Client: The target is a hydrogenase maturation protease from Chloroflexota, possibly just one domain of it: MVRMKILNISYREQLNQALTNHLANNSDLPRLAVIGIGNEFNGDDAAGVLAVRHLQRLLPFHSLLLLIEAGVAPENFTGQLRKFHPDWVWLLDAAEMGEKPGCVQLLDWQKSQGVSAITHGLPPTLFARFVMEEFGARIFLFGIQPELVEAYVEPTVCIQKAVSGLTESLSTWILDNYQKRI

My starting nanobody, numbered sequentially along the chain, is: QVQLQESGGGLVQAGGSLRLSCAASGNISDIIVMGWYRQAPGKERELVASIVARFPPRYADSVKGRFTISRDNAKNTVYLQMNSLKPEDTAVYYCAAGTEESKGLSGKHEEDYAYWGQGTQVTVSS

Consultant: Every structure and binding outcome here is a model's prediction, not an experimental measurement.

Client: I need a binder at least as good as the starting design. Does S106F clear that bar?

Consultant: No, it is predicted to fall short. This puts a large aromatic ring in place of a small serine in CDR3. Neither design has a reliable placement on the target, so there are no contacts to explain the drop.

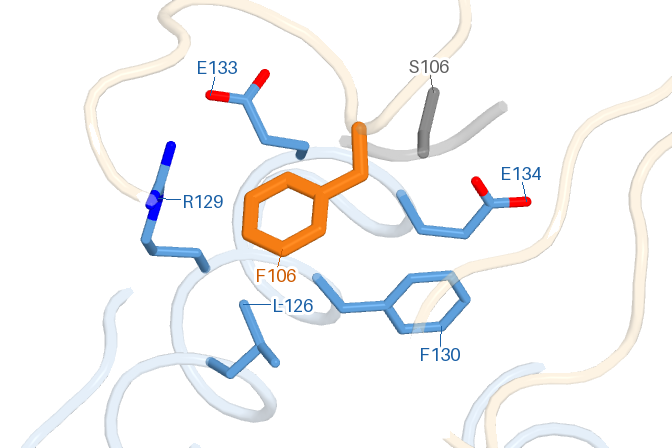
S106F, with the old side chain in gray, the new one in orange, and target residues including Phe130, Glu133 and Glu134 in blue. Here and below, any dashes link polar atoms that lie close in one sampled model; the description keeps to bonds found in a majority of the models.

Client: What happens to binding if we go with F55Y?

Consultant: Predicted binding gets weaker. Tyrosine adds a polar hydroxyl to this CDR2 ring, but the pose is uncertain with or without it, leaving the cause open.

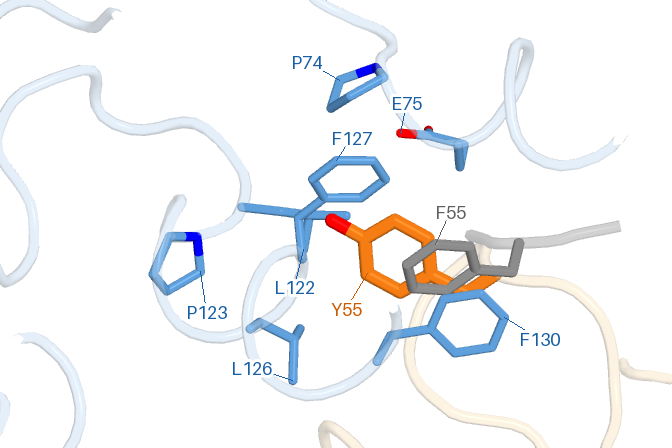
F55Y with the target's Glu75, Leu122, Phe127 and Phe130.

Client: Does P56S weaken or strengthen binding?

Consultant: It weakens it in the model. Losing proline may make CDR2 more flexible, though that is only a guess while neither design docks convincingly.

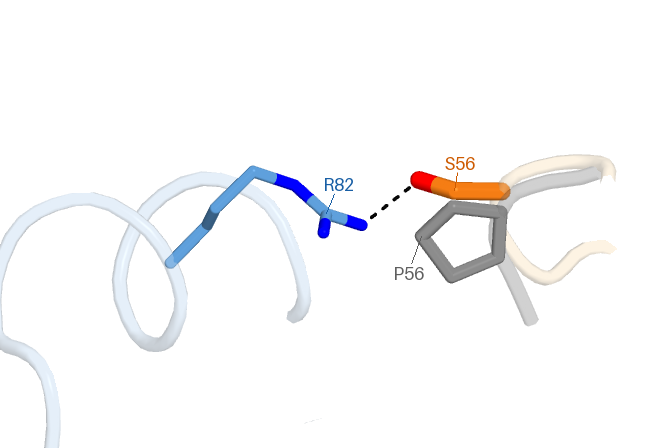
P56S and the target's Arg82, with the old binder overlaid on the new pose.

Client: Does the S106L design hold onto the target as well as the original?

Consultant: No, it is expected to hold on less well. Leucine, like phenylalanine, adds hydrophobic bulk at this CDR3 position without settling the pose.

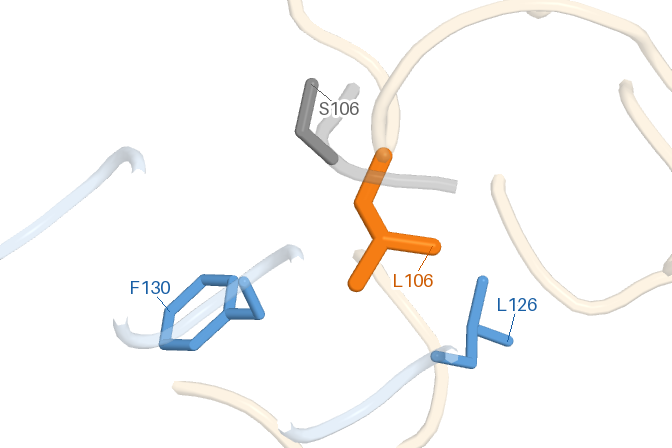
S106L and the target's Leu126 and Phe130, with the old binder overlaid on the new pose.

Client: Is it correct to say that I32N outperforms the starting design?

Consultant: No, it underperforms in the predictions. A hydrophobic CDR1 side chain becomes a polar amide, with no trustworthy contacts before or after to tell us why that hurts. The starting design remains the current lead.

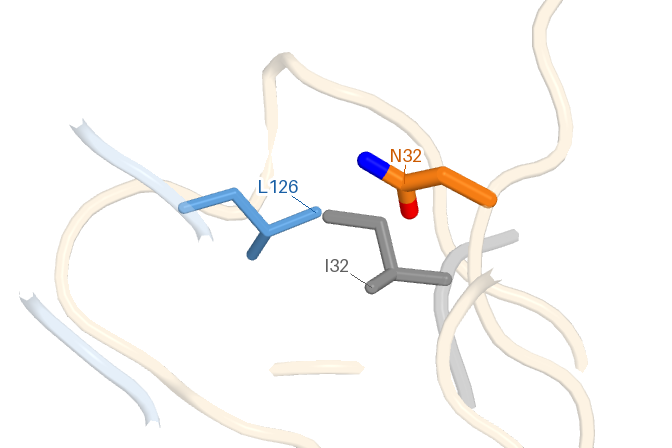
I32N with the target's Leu126.

Client: Say what G104H does to the interaction.

Consultant: It tightens the modelled interaction, and a credible pose appears for the first time. The new His104 in CDR3 only grazes the target's Arg129 and Glu133, so replacing a flexible glycine may also help by steadying the loop. This design becomes the current lead.

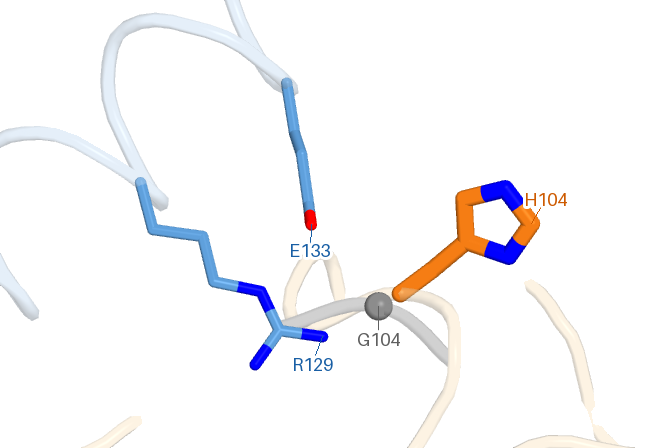
G104H with the target's Arg129 and Glu133.

Client: I need to at least match the current lead. Does F55P manage that?

Consultant: No, it is predicted to fall far short. The lead's Phe55 rests against the target's Glu75, Thr78, Leu122, Phe127 and Phe130, a patch with a hydrophobic core. With proline the pose becomes unreliable, probably because its small ring cannot fill that space and constrains the backbone.

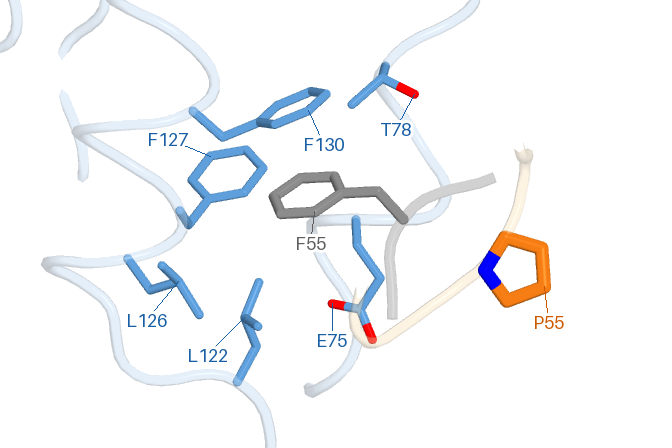
F55P overlaid on the earlier design's pose, with the target's Glu75, Thr78, Leu122, Phe127 and Phe130.

Client: What happens if we go with K108L?

Consultant: Computed binding gets weaker. Lys108 in CDR3 forms a salt bridge with the target's Glu134. Leucine has no charge to offer, and the design no longer docks clearly, suggesting that the pairing helps anchor the loop.

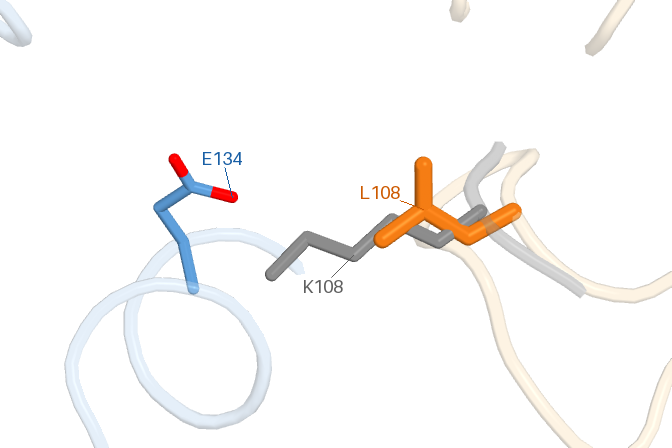
K108L with the target's Glu134.

Client: Does R54K weaken or strengthen binding?

Consultant: Neither; predicted binding is steady. Arg54 in CDR2 both lies against the target's Glu75 and forms a salt bridge with it. Lysine keeps the packing and the positive charge but loses the bridge, which therefore seems dispensable. The current lead keeps arginine.

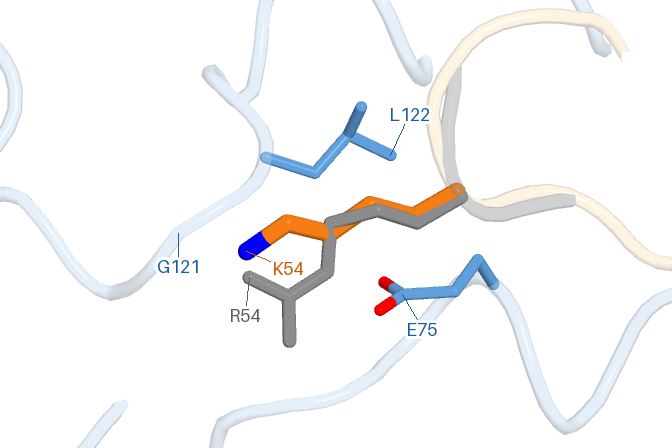
R54K with the target's Glu75, Gly121 and Leu122.

Client: Does L105F hold onto the target as well as the current lead?

Consultant: No, its modelled hold is poorer. Leu105 in CDR3 nestles against the target's Leu126 and Arg129, while its backbone hydrogen-bonds to Glu133. Phenylalanine is also hydrophobic, yet leaves no dependable pose, perhaps because a broad, flat ring fits badly here.

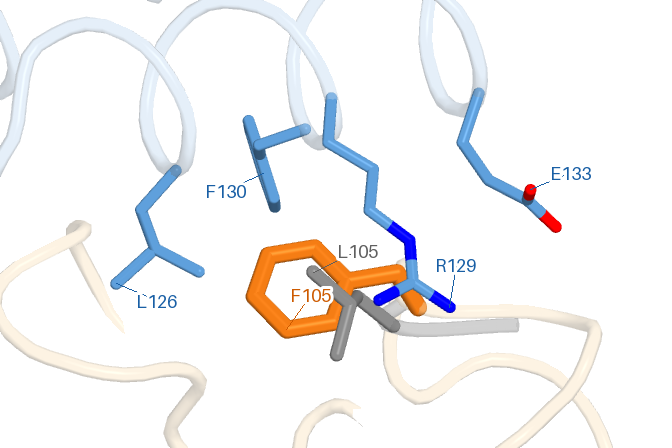
L105F with the target's Leu126, Arg129, Phe130 and Glu133.

Client: Would I be correct that E100R outperforms the current lead?

Consultant: No, it is predicted to underperform. Glu100 in CDR3 makes a backbone hydrogen bond with the target's Arg129, and with arginine the placement turns uncertain. A backbone bond could in principle survive the swap, so the trouble may be a positive charge beside Arg129.

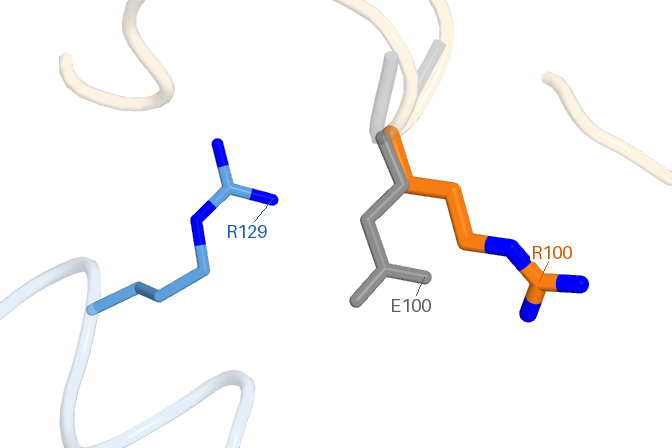
E100R with the target's Arg129.

Client: Tell me what S106K does to the interaction.

Consultant: It loosens the predicted interaction greatly. The lead's Ser106 just brushes the target's Glu133, and lysine leaves the pose unresolved. Its charge might seem to suit that glutamate, but together with the phenylalanine and leucine results, this suggests little room for a long or bulky side chain.

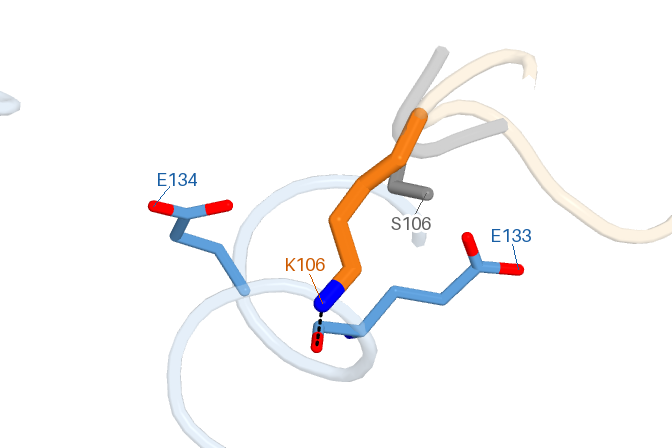
S106K with the target's Glu133 and Glu134.

Client: My bar is still the current lead. Does L105Q clear it?

Consultant: No, the model puts it far below. Leucine's contacts with the target's Leu126, Arg129 and Glu133 give way to an uncertain pose. A polar amide is probably a poor partner for Leu126 and the hydrocarbon stretch of Arg129.

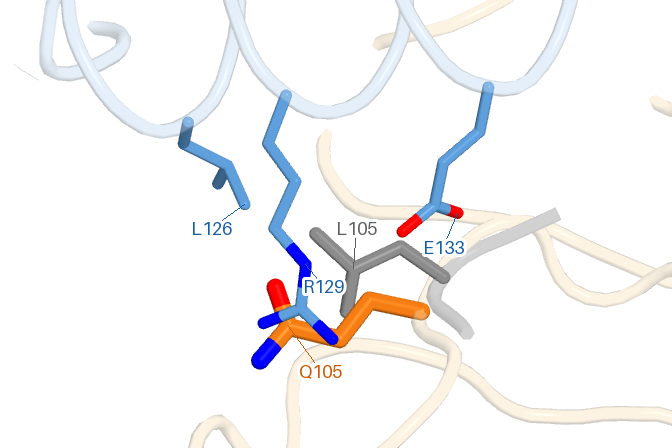
L105Q overlaid on the earlier design's pose, with the target's Leu126, Arg129 and Glu133.

Client: What happens to binding with L105H?

Consultant: It is expected to get much weaker. Again, no convincing pose replaces leucine's packing and backbone bond. Histidine is both ring-shaped and polar, and since phenylalanine costs less than histidine or glutamine, polarity looks like the greater liability.

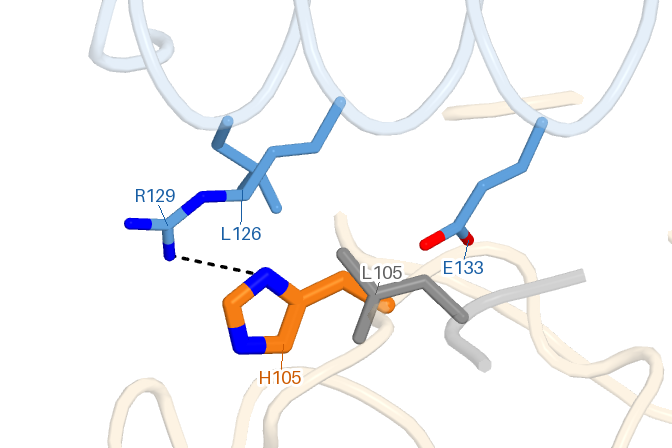
L105H with the target's Leu126, Arg129 and Glu133.

Client: Does L105I weaken or strengthen binding?

Consultant: It strengthens predicted binding considerably. Ile105 preserves the packing against the target's Leu126 and Arg129 and the backbone bond to Glu133, and it also reaches Phe130. Isoleucine is leucine's size but branches nearer the backbone, a shape that apparently fits this helical surface better. The current lead now carries G104H and L105I.

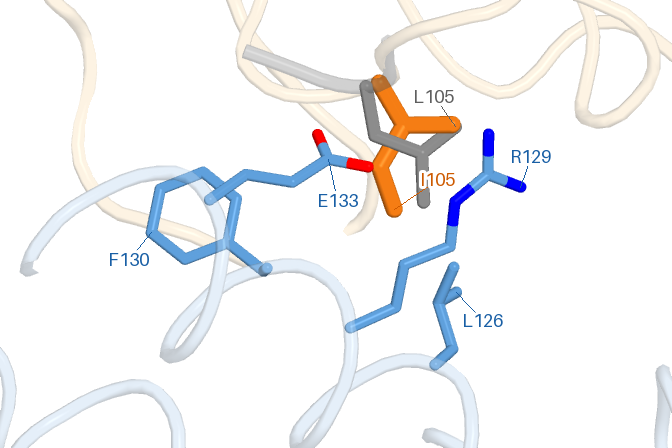
L105I with the target's Leu126, Arg129, Phe130 and Glu133.

Client: Does the F55M design still hold on as well?

Consultant: No, it holds on less well in the model. Met55 retains the target's Leu122, Phe127 and Phe130 but loses Glu75 and Thr78, and the binder's Ile105 loses touch with Phe130 too. A flexible chain seems to fill this patch less completely than phenylalanine's ring. The earlier drop with tyrosine hints that the ring should also stay nonpolar.

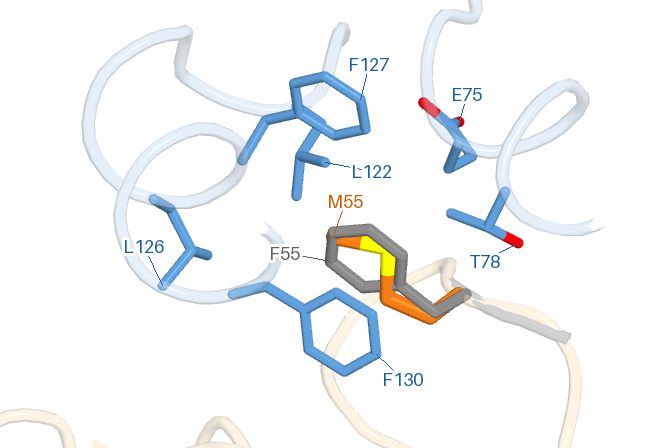
F55M with the target's Glu75, Thr78, Leu122, Phe127 and Phe130.

Client: Is it correct to say that S106T outperforms the current lead?

Consultant: Correct, and by a wide predicted margin. In the lead, Ser106 makes a backbone hydrogen bond with the target's Glu133; Thr106 instead packs against Phe130, Glu133 and Glu134. One extra methyl group plausibly fills space without the bulk of phenylalanine, leucine or lysine. The gain comes despite the binder's Arg58 now lying near the target's Arg82, a like charge. S106T joins the current lead.

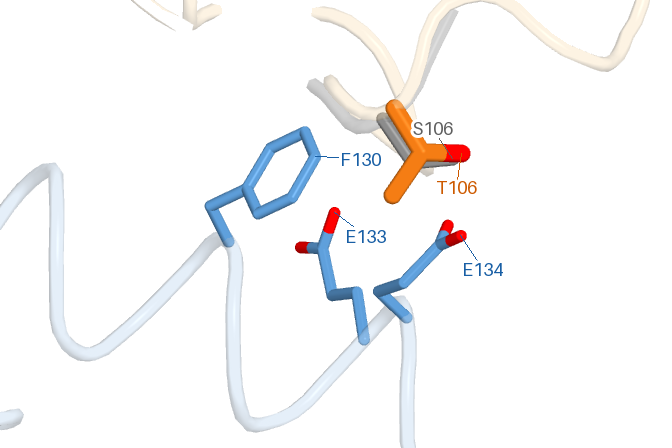
S106T with the target's Phe130, Glu133 and Glu134.

Client: Say what D30N does to the interaction.

Consultant: Nothing notable; the predicted interaction holds. Neither aspartate nor asparagine at this CDR1 position keeps a lasting contact with the target, which may be why the charge matters little. The binder's Ile32 gains contact with the target's Leu126, with no clear benefit, and the current lead keeps Asp30.

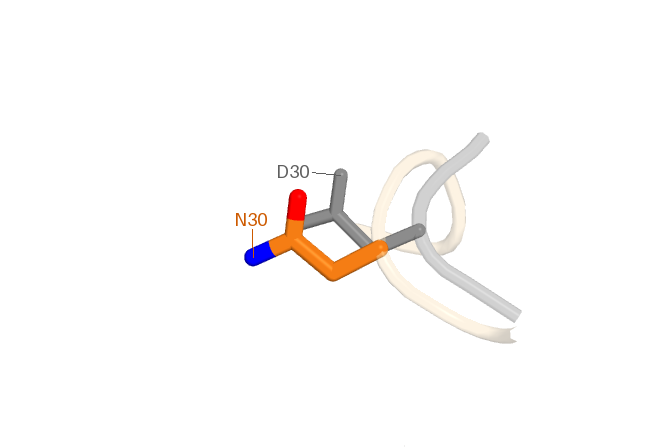
D30N, with no target residue near enough to be drawn.

Client: Which design comes out best overall?

Consultant: The one carrying G104H, L105I and S106T. It has a confidently modelled interface and is predicted to bind far better than the starting design.

Its sequence is: QVQLQESGGGLVQAGGSLRLSCAASGNISDIIVMGWYRQAPGKERELVASIVARFPPRYADSVKGRFTISRDNAKNTVYLQMNSLKPEDTAVYYCAAGTEESKHITGKHEEDYAYWGQGTQVTVSS

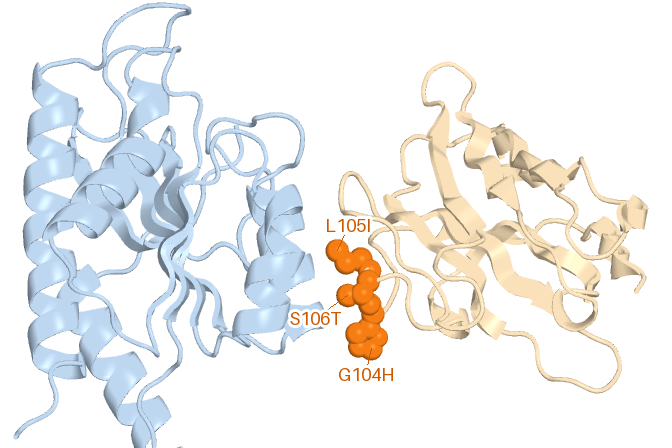
The whole final complex, with the target in pale blue, the binder in pale orange, and the side chains that differ from the start as orange spheres.

Client: So what does this target want from a binder?

Consultant: The predictions favor close hydrophobic packing around the target's Phe130, with polar contacts alongside. From CDR2, Phe55 covers the patch that includes Leu122 and Phe127, and Val52 also meets Phe130. From CDR3, they favor isoleucine at 105 against Leu126, Arg129 and Phe130, a compact threonine at 106, and histidine over glycine at 104, where it ends up resting on Glu133.

Among the polar contacts, they favor keeping the binder's Lys108, paired with the target's Glu134, and Glu100, which like Ser102 makes a backbone hydrogen bond with Arg129. The binder's Arg58 also bridges to Glu134, though neither it, Val52 nor Ser102 is tested by a change. Position 54, facing the target's Glu75, accepts arginine or lysine, and position 30 accepts aspartate or asparagine.

The predictions argue against tyrosine, methionine or proline at 55, rings or polar groups at 105, long or bulky side chains at 106, arginine at 100 and leucine at 108. They also favor keeping Ile32 and Pro56, although that evidence comes from designs without a reliable pose.